# Nanobody binding to molybdenum cofactor biosynthesis protein D

Target, from Caldiarchaeum subterraneum: MAGGRLKILTKYYAVLRERVGKASEEFELPQGSTVIDFLEKLRQVYGGVLGDLFEGDGLRTGFALALNGESLDRKLWASTRLKDGDVVVVLPPIAGGYLKLGSLTPRWP

Starting nanobody: QLQLVESGGGLVQAGGSMRLSCAASRNDEPFYEGWHRQAPGKQRELVAKIQLLKTDYADSVKGRFTISRDNTKNTVYLQMNSLKVEDTAVYYCAAFYFDDQRFYWGQGTQVTVSS

Co-folded model of the target and the binder:
């Protein structure tokens, strides 16, 4: 029968939400796709409004990527295969530069 | 100026249930949303959070409390079941928005669990 396709959920924040015009979206990708393949799909669909955020086969310095709620090191993007139902999110820079999702904690004023 | 409005606290008997709500006065989804609590004489502690669709819970509440979000109401909930006297505290909601790059806190709601 037909081979499966991956459904990948993404969410858009800040400048990405503004330019894309949506808060979230599902993409279909072939089985075996990696995080880099997701980024290429994003570039193909939204390169007109997000093109200045792409650099090489990835993203401009300062941008981060989360897979299923955990940050994913840039060195792993090309080798990380996606699964059906994965959540992949491009994150714009956060104050203080380097984004570590586990360190983002509320402070009592 | 964003407002987080908590509701649902009060007095409940041990073993009972209660649901807290935290409504935001804006339409976009926060990056982080969570519930914290402070019991008398203790430090404020994380109870439950949602960050990028991932939920996490304090060990002391796992299996009894559930955090959830209603996107149509921009409201986050804390369902508290099997309540214990030790759960007595002021409960605060918190949210982080990427556009603002800052955290916001509610004013707190008292939960009192009687034996």
């Amino acid at each position: 029968m037909a081979g499966g396709r991956l459904k990948i959920l993404t969410k858009y924040y800040a400048v990405l939400r503004e330019r894309v015009g949506k808060a979230s979206e599902e993409f279909e990708l072939p089985q075996g796709s990696t995080v880099i393949d997701f980024l290429e799909k994003l570039r193909q669909v939204y390169g007109g409004v997000l093109g200045d955020l792409f650099e090489g086969d990835g993203l401009r310095t300062g941008f981060a990527l989360a897979l299923n709620g955990e940050s994913l090191d840039r060195k792993l993007w090309a080798s990380t295969r996606l699964k059906d139902g994965d959540v992949v999110v491009v994150l714009p820079p956060i104050a203080g530069g380097y984004l570590k999702l586990g360190s983002l904690t509320p402070r009592w004023p | 100026q964003l407002q987080l409005v908590e509701s649902g606290g009060g007095l409940v008997q041990a073993g009972g249930s209660m649901r807290l709500s935290c409504a935001a006065s804006r339409n976009d989804e926060p990056f982080y949303e969570g519930w914290h609590r402070q019991a008398p004489g203790k430090q404020r502690e994380l109870v439950a959070k949602i960050q990028l669709l991932k939920t996490d819970y304090a060990d002391s509440v796992k299996g009894r409390f559930t955090i959830s979000r209603d996107n149509t109401k921009n409201t986050v909930y804390l369902q508290m079941n099997s309540l214990k006297v030790e759960d007595t505290a002021v409960y605060y909601c918190a949210a982080f928005y990427f556009d603002d790059q800052r955290f916001y806190w509610g004013q707190g709601t008292q939960v009192t669990v009687s034996s």

The site combined an apolar patch around target Y13, V89 and L91, the charged residues K11, R17, E18 and E70, and a stretch from P92 to P109. Initially, the binder's CDR1 and CDR2 met the patch and nearby charges, CDR3 reached from target A14 to P106, and framework residues lay against target P106 to P109. Numbering is sequential along each chain, not an antibody scheme.

All structures and outcomes were computed predictions, not laboratory measurements. Each trial mutated the template, meaning the best design so far, and was compared with it.

## The loops around target Y13 and R17

Trial 1, L53->V/F98->L, gave a predicted gain and became the template. Binder V53 kept target V87 and traded K11 for N68. Binder L98 kept target Y13 and P92 but exchanged L91 and I94 for A14, A95 and Y98. Smaller apolar side chains may have fitted better, though neither mutation was tested alone.

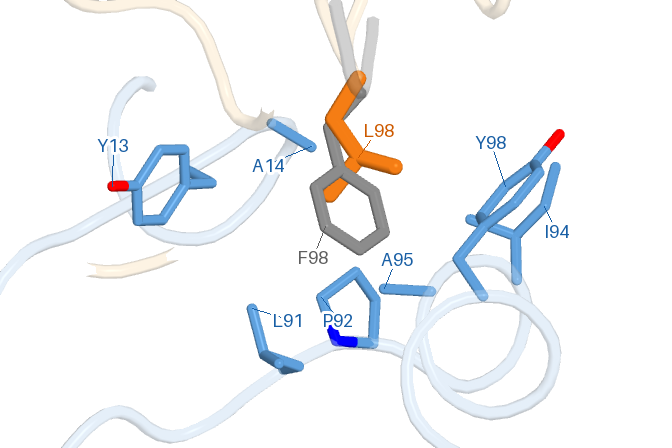
F98->L, with the old side chain gray, the new one orange and target residues, including Y13, A14 and P92, blue. Each close-up shows one of several predicted models, with close polar atoms joined by dashes; the description keeps to bonds found in a majority of the models.

Trial 2, F31->S/Y32->V/K49->E/L52->R, brought a large predicted loss. The binder could no longer be placed reliably. Its F31 and L52 had both rested on target Y13, so polar replacements plausibly left that patch poorly covered.

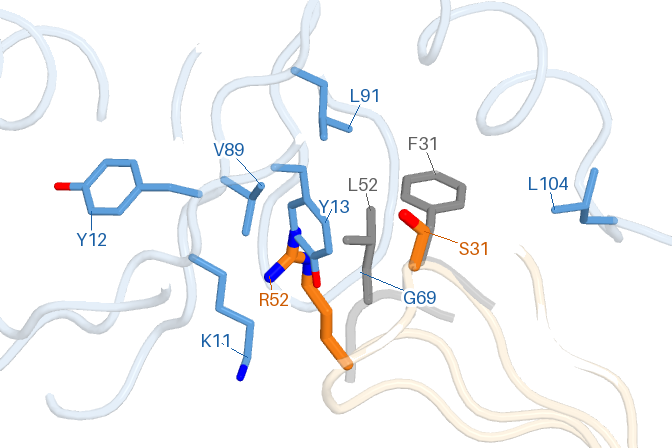
F31->S and L52->R laid onto the template's pose, near target Y13, V89 and L91.

In trial 3, K49->R/F96->N/L98->W/D99->E was predicted to be very damaging. Binder F96 had contacted target Y98 and L104, and binder L98 had sat among target Y13, A14 and P92. Lost apolar surface or crowding by tryptophan could have been responsible, but no dependable structure emerged to check.

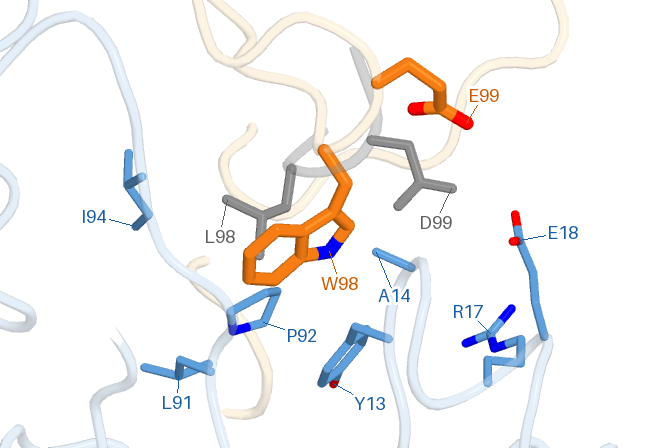
L98->W and D99->E beside target Y13, R17 and P92.

With E29->D/P30->I/D99->G/Q101->V in trial 4, predicted binding was reduced. Binder D99 had formed a salt bridge with target R17 and a hydrogen bond to the A14 backbone, and glycine made neither. Binder D29 took over both but left target K11, so the cost may have been one charge pair doing the work of two.

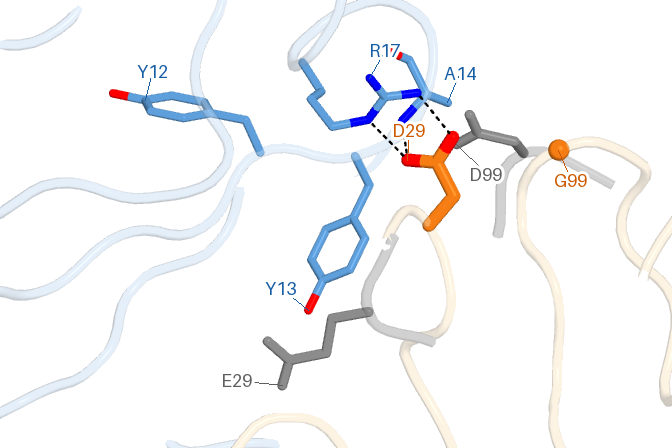
E29->D and D99->G near target A14 and R17, with the old binder laid onto the new pose.

Trial 5, P30->D/Q51->W/D99->W/Q101->F, was expected to hurt badly. Binder P30, Q51 and Q101 had only grazed the target, whereas D99 had paired with target R17. Removing that charge while adding bulky rings may have spoiled the fit, although the resulting pose was too uncertain to interpret.

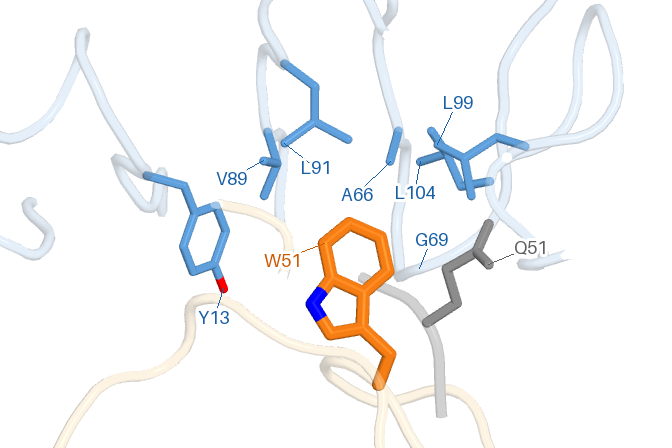
Q51->W among target Y13, G69, L99 and L104.

## CDR2 and the surface around target G69

In trial 6, E29->S/L52->Q made the modelled interaction much weaker. Binder S29 lost the salt bridge to target K11, while position 52 moved from target Y13 to G69 and V89. Both the missing charge and a polar amide against an apolar surface were plausible causes.

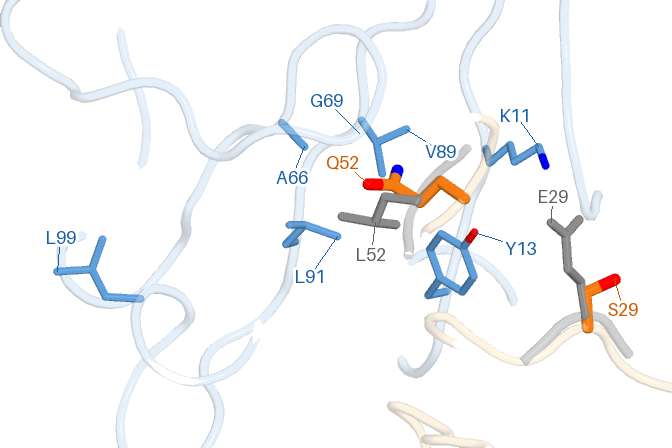
L52->Q and E29->S with target K11, Y13, G69 and V89.

Trial 7, Y32->V/Q51->M/L52->F/D99->L, produced a large predicted loss. The binder shifted, and its M51 and F52 gained packing around target G69. However, leucine at binder position 99 touched target A14 without the former hydrogen bond or R17 salt bridge, and binder L98 left target A95 and Y98. The new packing apparently did not compensate.

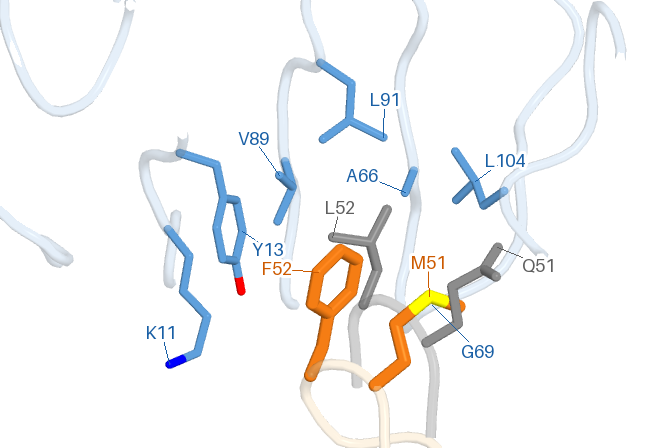
L52->F and Q51->M near target Y13, G69, V89 and L104.

The single mutation K54->N in trial 8 reduced predicted binding. The lysine had lain along target G69 and E70, whereas asparagine hydrogen-bonded to the target N68 backbone. Binder F31 and L98 also lost target Y98. Despite new hydrogen bonds, the result suggested that a long, positive side chain better suited the neighbourhood of acidic E70.

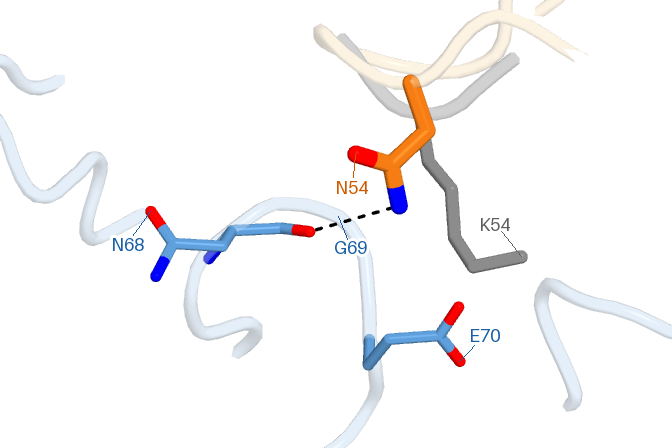
K54->N beside target N68, G69 and E70.

## CDR3 and the target's C-terminal stretch

For trial 9, Y32->M/F96->E/L98->V/D99->Q, predicted binding fell sharply. No reliable complex was obtained. Placing a charge where binder F96 had met target Y98 and L104 may have been costly, as may neutralising the partner of target R17.

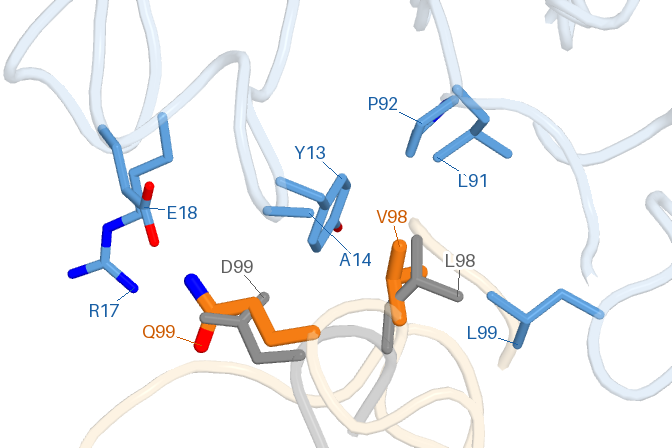
L98->V and D99->Q with target Y13, A14, R17 and P92.

Trial 10, E33->V/Q51->V/L52->I/F103->W, was predicted to be advantageous, and all four mutations entered the template. Binder I52 settled on target G69 and V89 instead of Y13. Binder W103 added target T105 and R107 to the existing L104 and P106 contacts. Binder V51 only brushed the target, and position 33 made no lasting contact before or after. This trial alone could not assign the credit.

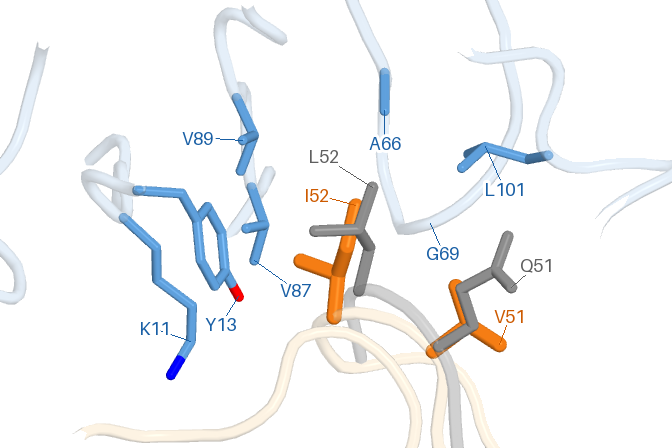
L52->I and Q51->V near target Y13, G69, V89 and L101.

Trial 11, the reversal W103->F, left predicted binding essentially unchanged, and the template kept W103. Phenylalanine still covered target L104, T105 and P106, though not R107. The larger ring thus seemed dispensable, pointing to the other mutations as the source of the previous gain.

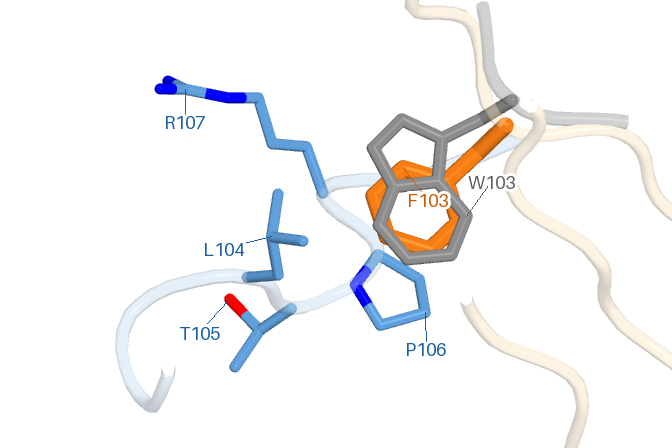
W103->F against target L104, T105, P106 and R107.

## CDR1, CDR2 and the central patch with its rim

In trial 12, D28->V improved predicted binding and was carried forward. The aspartate had hardly reached target R17, whereas valine packed against it, although binder D99 lost its hydrogen bond to target A14. Arginine has an apolar stem as well as a charged tip, which may explain why valine suited this spot.

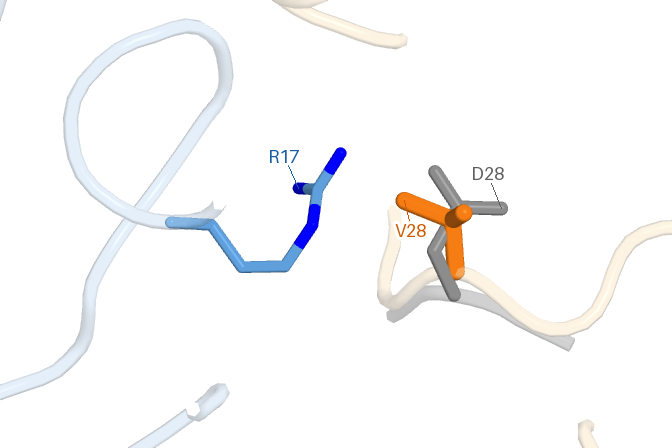
D28->V next to target R17.

Trial 13, V28->D/V53->T/T55->I/W103->F, was expected to hurt. Binder D28 now formed a salt bridge with target R17 in place of valine's packing. Binder T53 lost target N68, binder F103 retained only target P106, and position 55 stayed out of steady contact. Thinner packing may have outweighed the new charge pair.

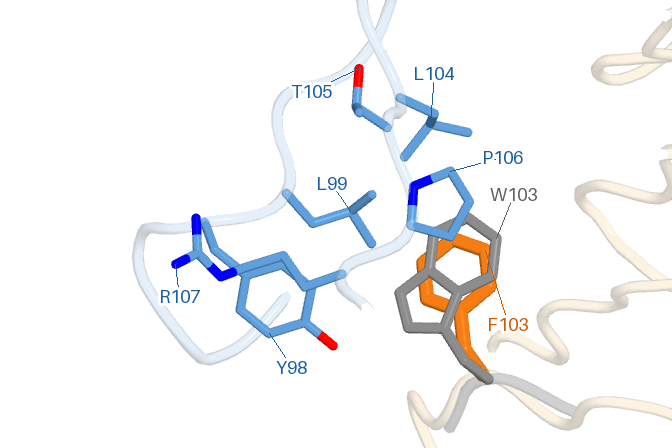
W103->F with target L104, T105, P106 and R107.

The modelled interaction under I52->L, trial 14, got weaker. Leucine touched target Y13 and V89 in addition to G69, but binder F31 lost target Y13 and binder K54 lost target G69. Isoleucine's shape may have accommodated its neighbours better, since the residue's own contacts did not explain the result.

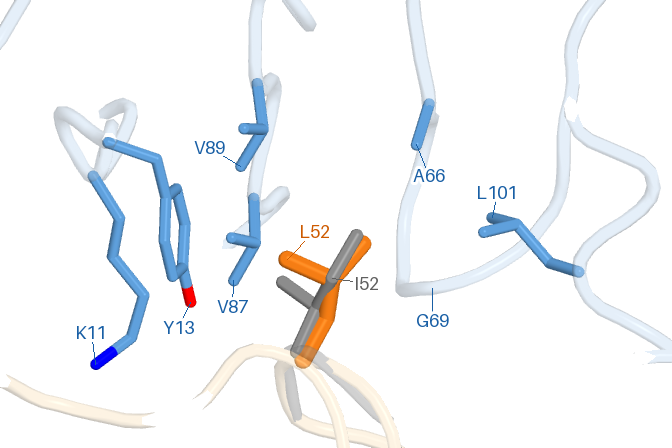
I52->L among target Y13, G69 and V89.

Trial 15, P30->W/K49->L/V53->Q/D99->L, was predicted to be severely damaging. The variant had no trustworthy pose. It gave up binder D99's salt bridge to target R17 and put a polar group where binder V53 had met target K11, N68 and V87, though no single cause could be isolated.

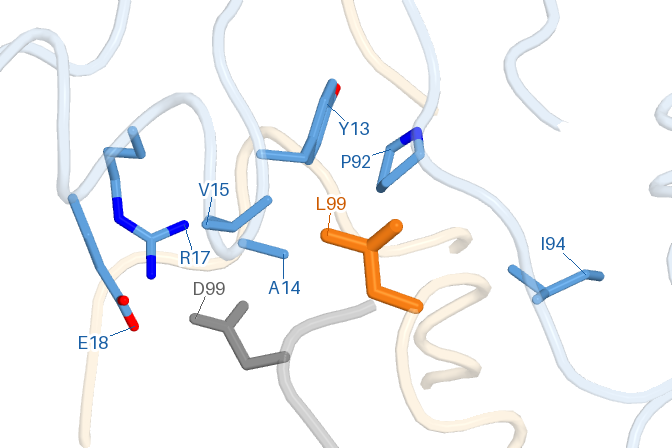
D99->L laid onto the template's pose, near target A14, R17 and E18.

Trial 16, F31->L, yielded a predicted gain and was kept. Leucine held target Y13, L101 and L104 while releasing L91 and L99. New packing appeared between binder V51 and target L101, binder F96 and target L104, and binder L98 and target A14. A smaller, still apolar residue perhaps let the surrounding loops sit closer.

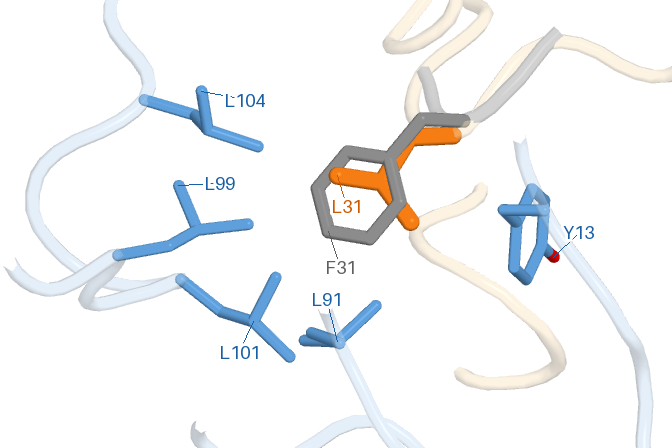
F31->L with target Y13, L91, L101 and L104.

## The whole interface

The best design carried D28->V/F31->L/E33->V/Q51->V/L52->I/L53->V/F98->L/F103->W. Its interface was modelled with confidence, and its predicted binding was greatly improved over the start.

Final sequence: QLQLVESGGGLVQAGGSMRLSCAASRNVEPLYVGWHRQAPGKQRELVAKIVIVKTDYADSVKGRFTISRDNTKNTVYLQMNSLKVEDTAVYYCAAFYLDDQRWYWGQGTQVTVSS

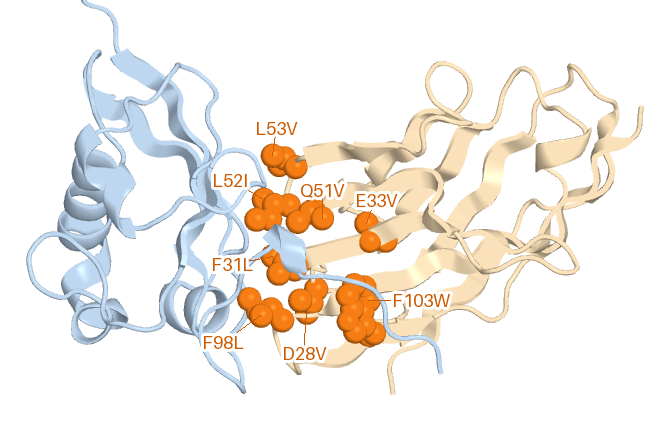
The final complex, with the target pale blue, the binder pale orange and side chains that differ from the start as orange spheres.

The predictions favored modestly sized aliphatic side chains around the central patch and its rim. Single mutations supported binder V28 against target R17, binder L31 against target Y13, L101 and L104, and binder I52 by target G69 and V89. Binder V51, V53 and L98 fitted that pattern but arrived only in combinations. Either tryptophan or phenylalanine served at binder position 103, beside the untested framework residues H36, R44 and W105, which contacted target W108.

The predictions also favored keeping binder E29, K54 and D99 opposite target K11, E70 and R17, respectively. Only K54 was tested alone, but every variant that altered E29 or D99 fared worse. The changes to avoid, on this computed evidence, were disturbing those charge pairs and combinations that put polar residues at binder positions 31, 52, 53 or 96, or new bulky rings at 30, 51, 52 or 98.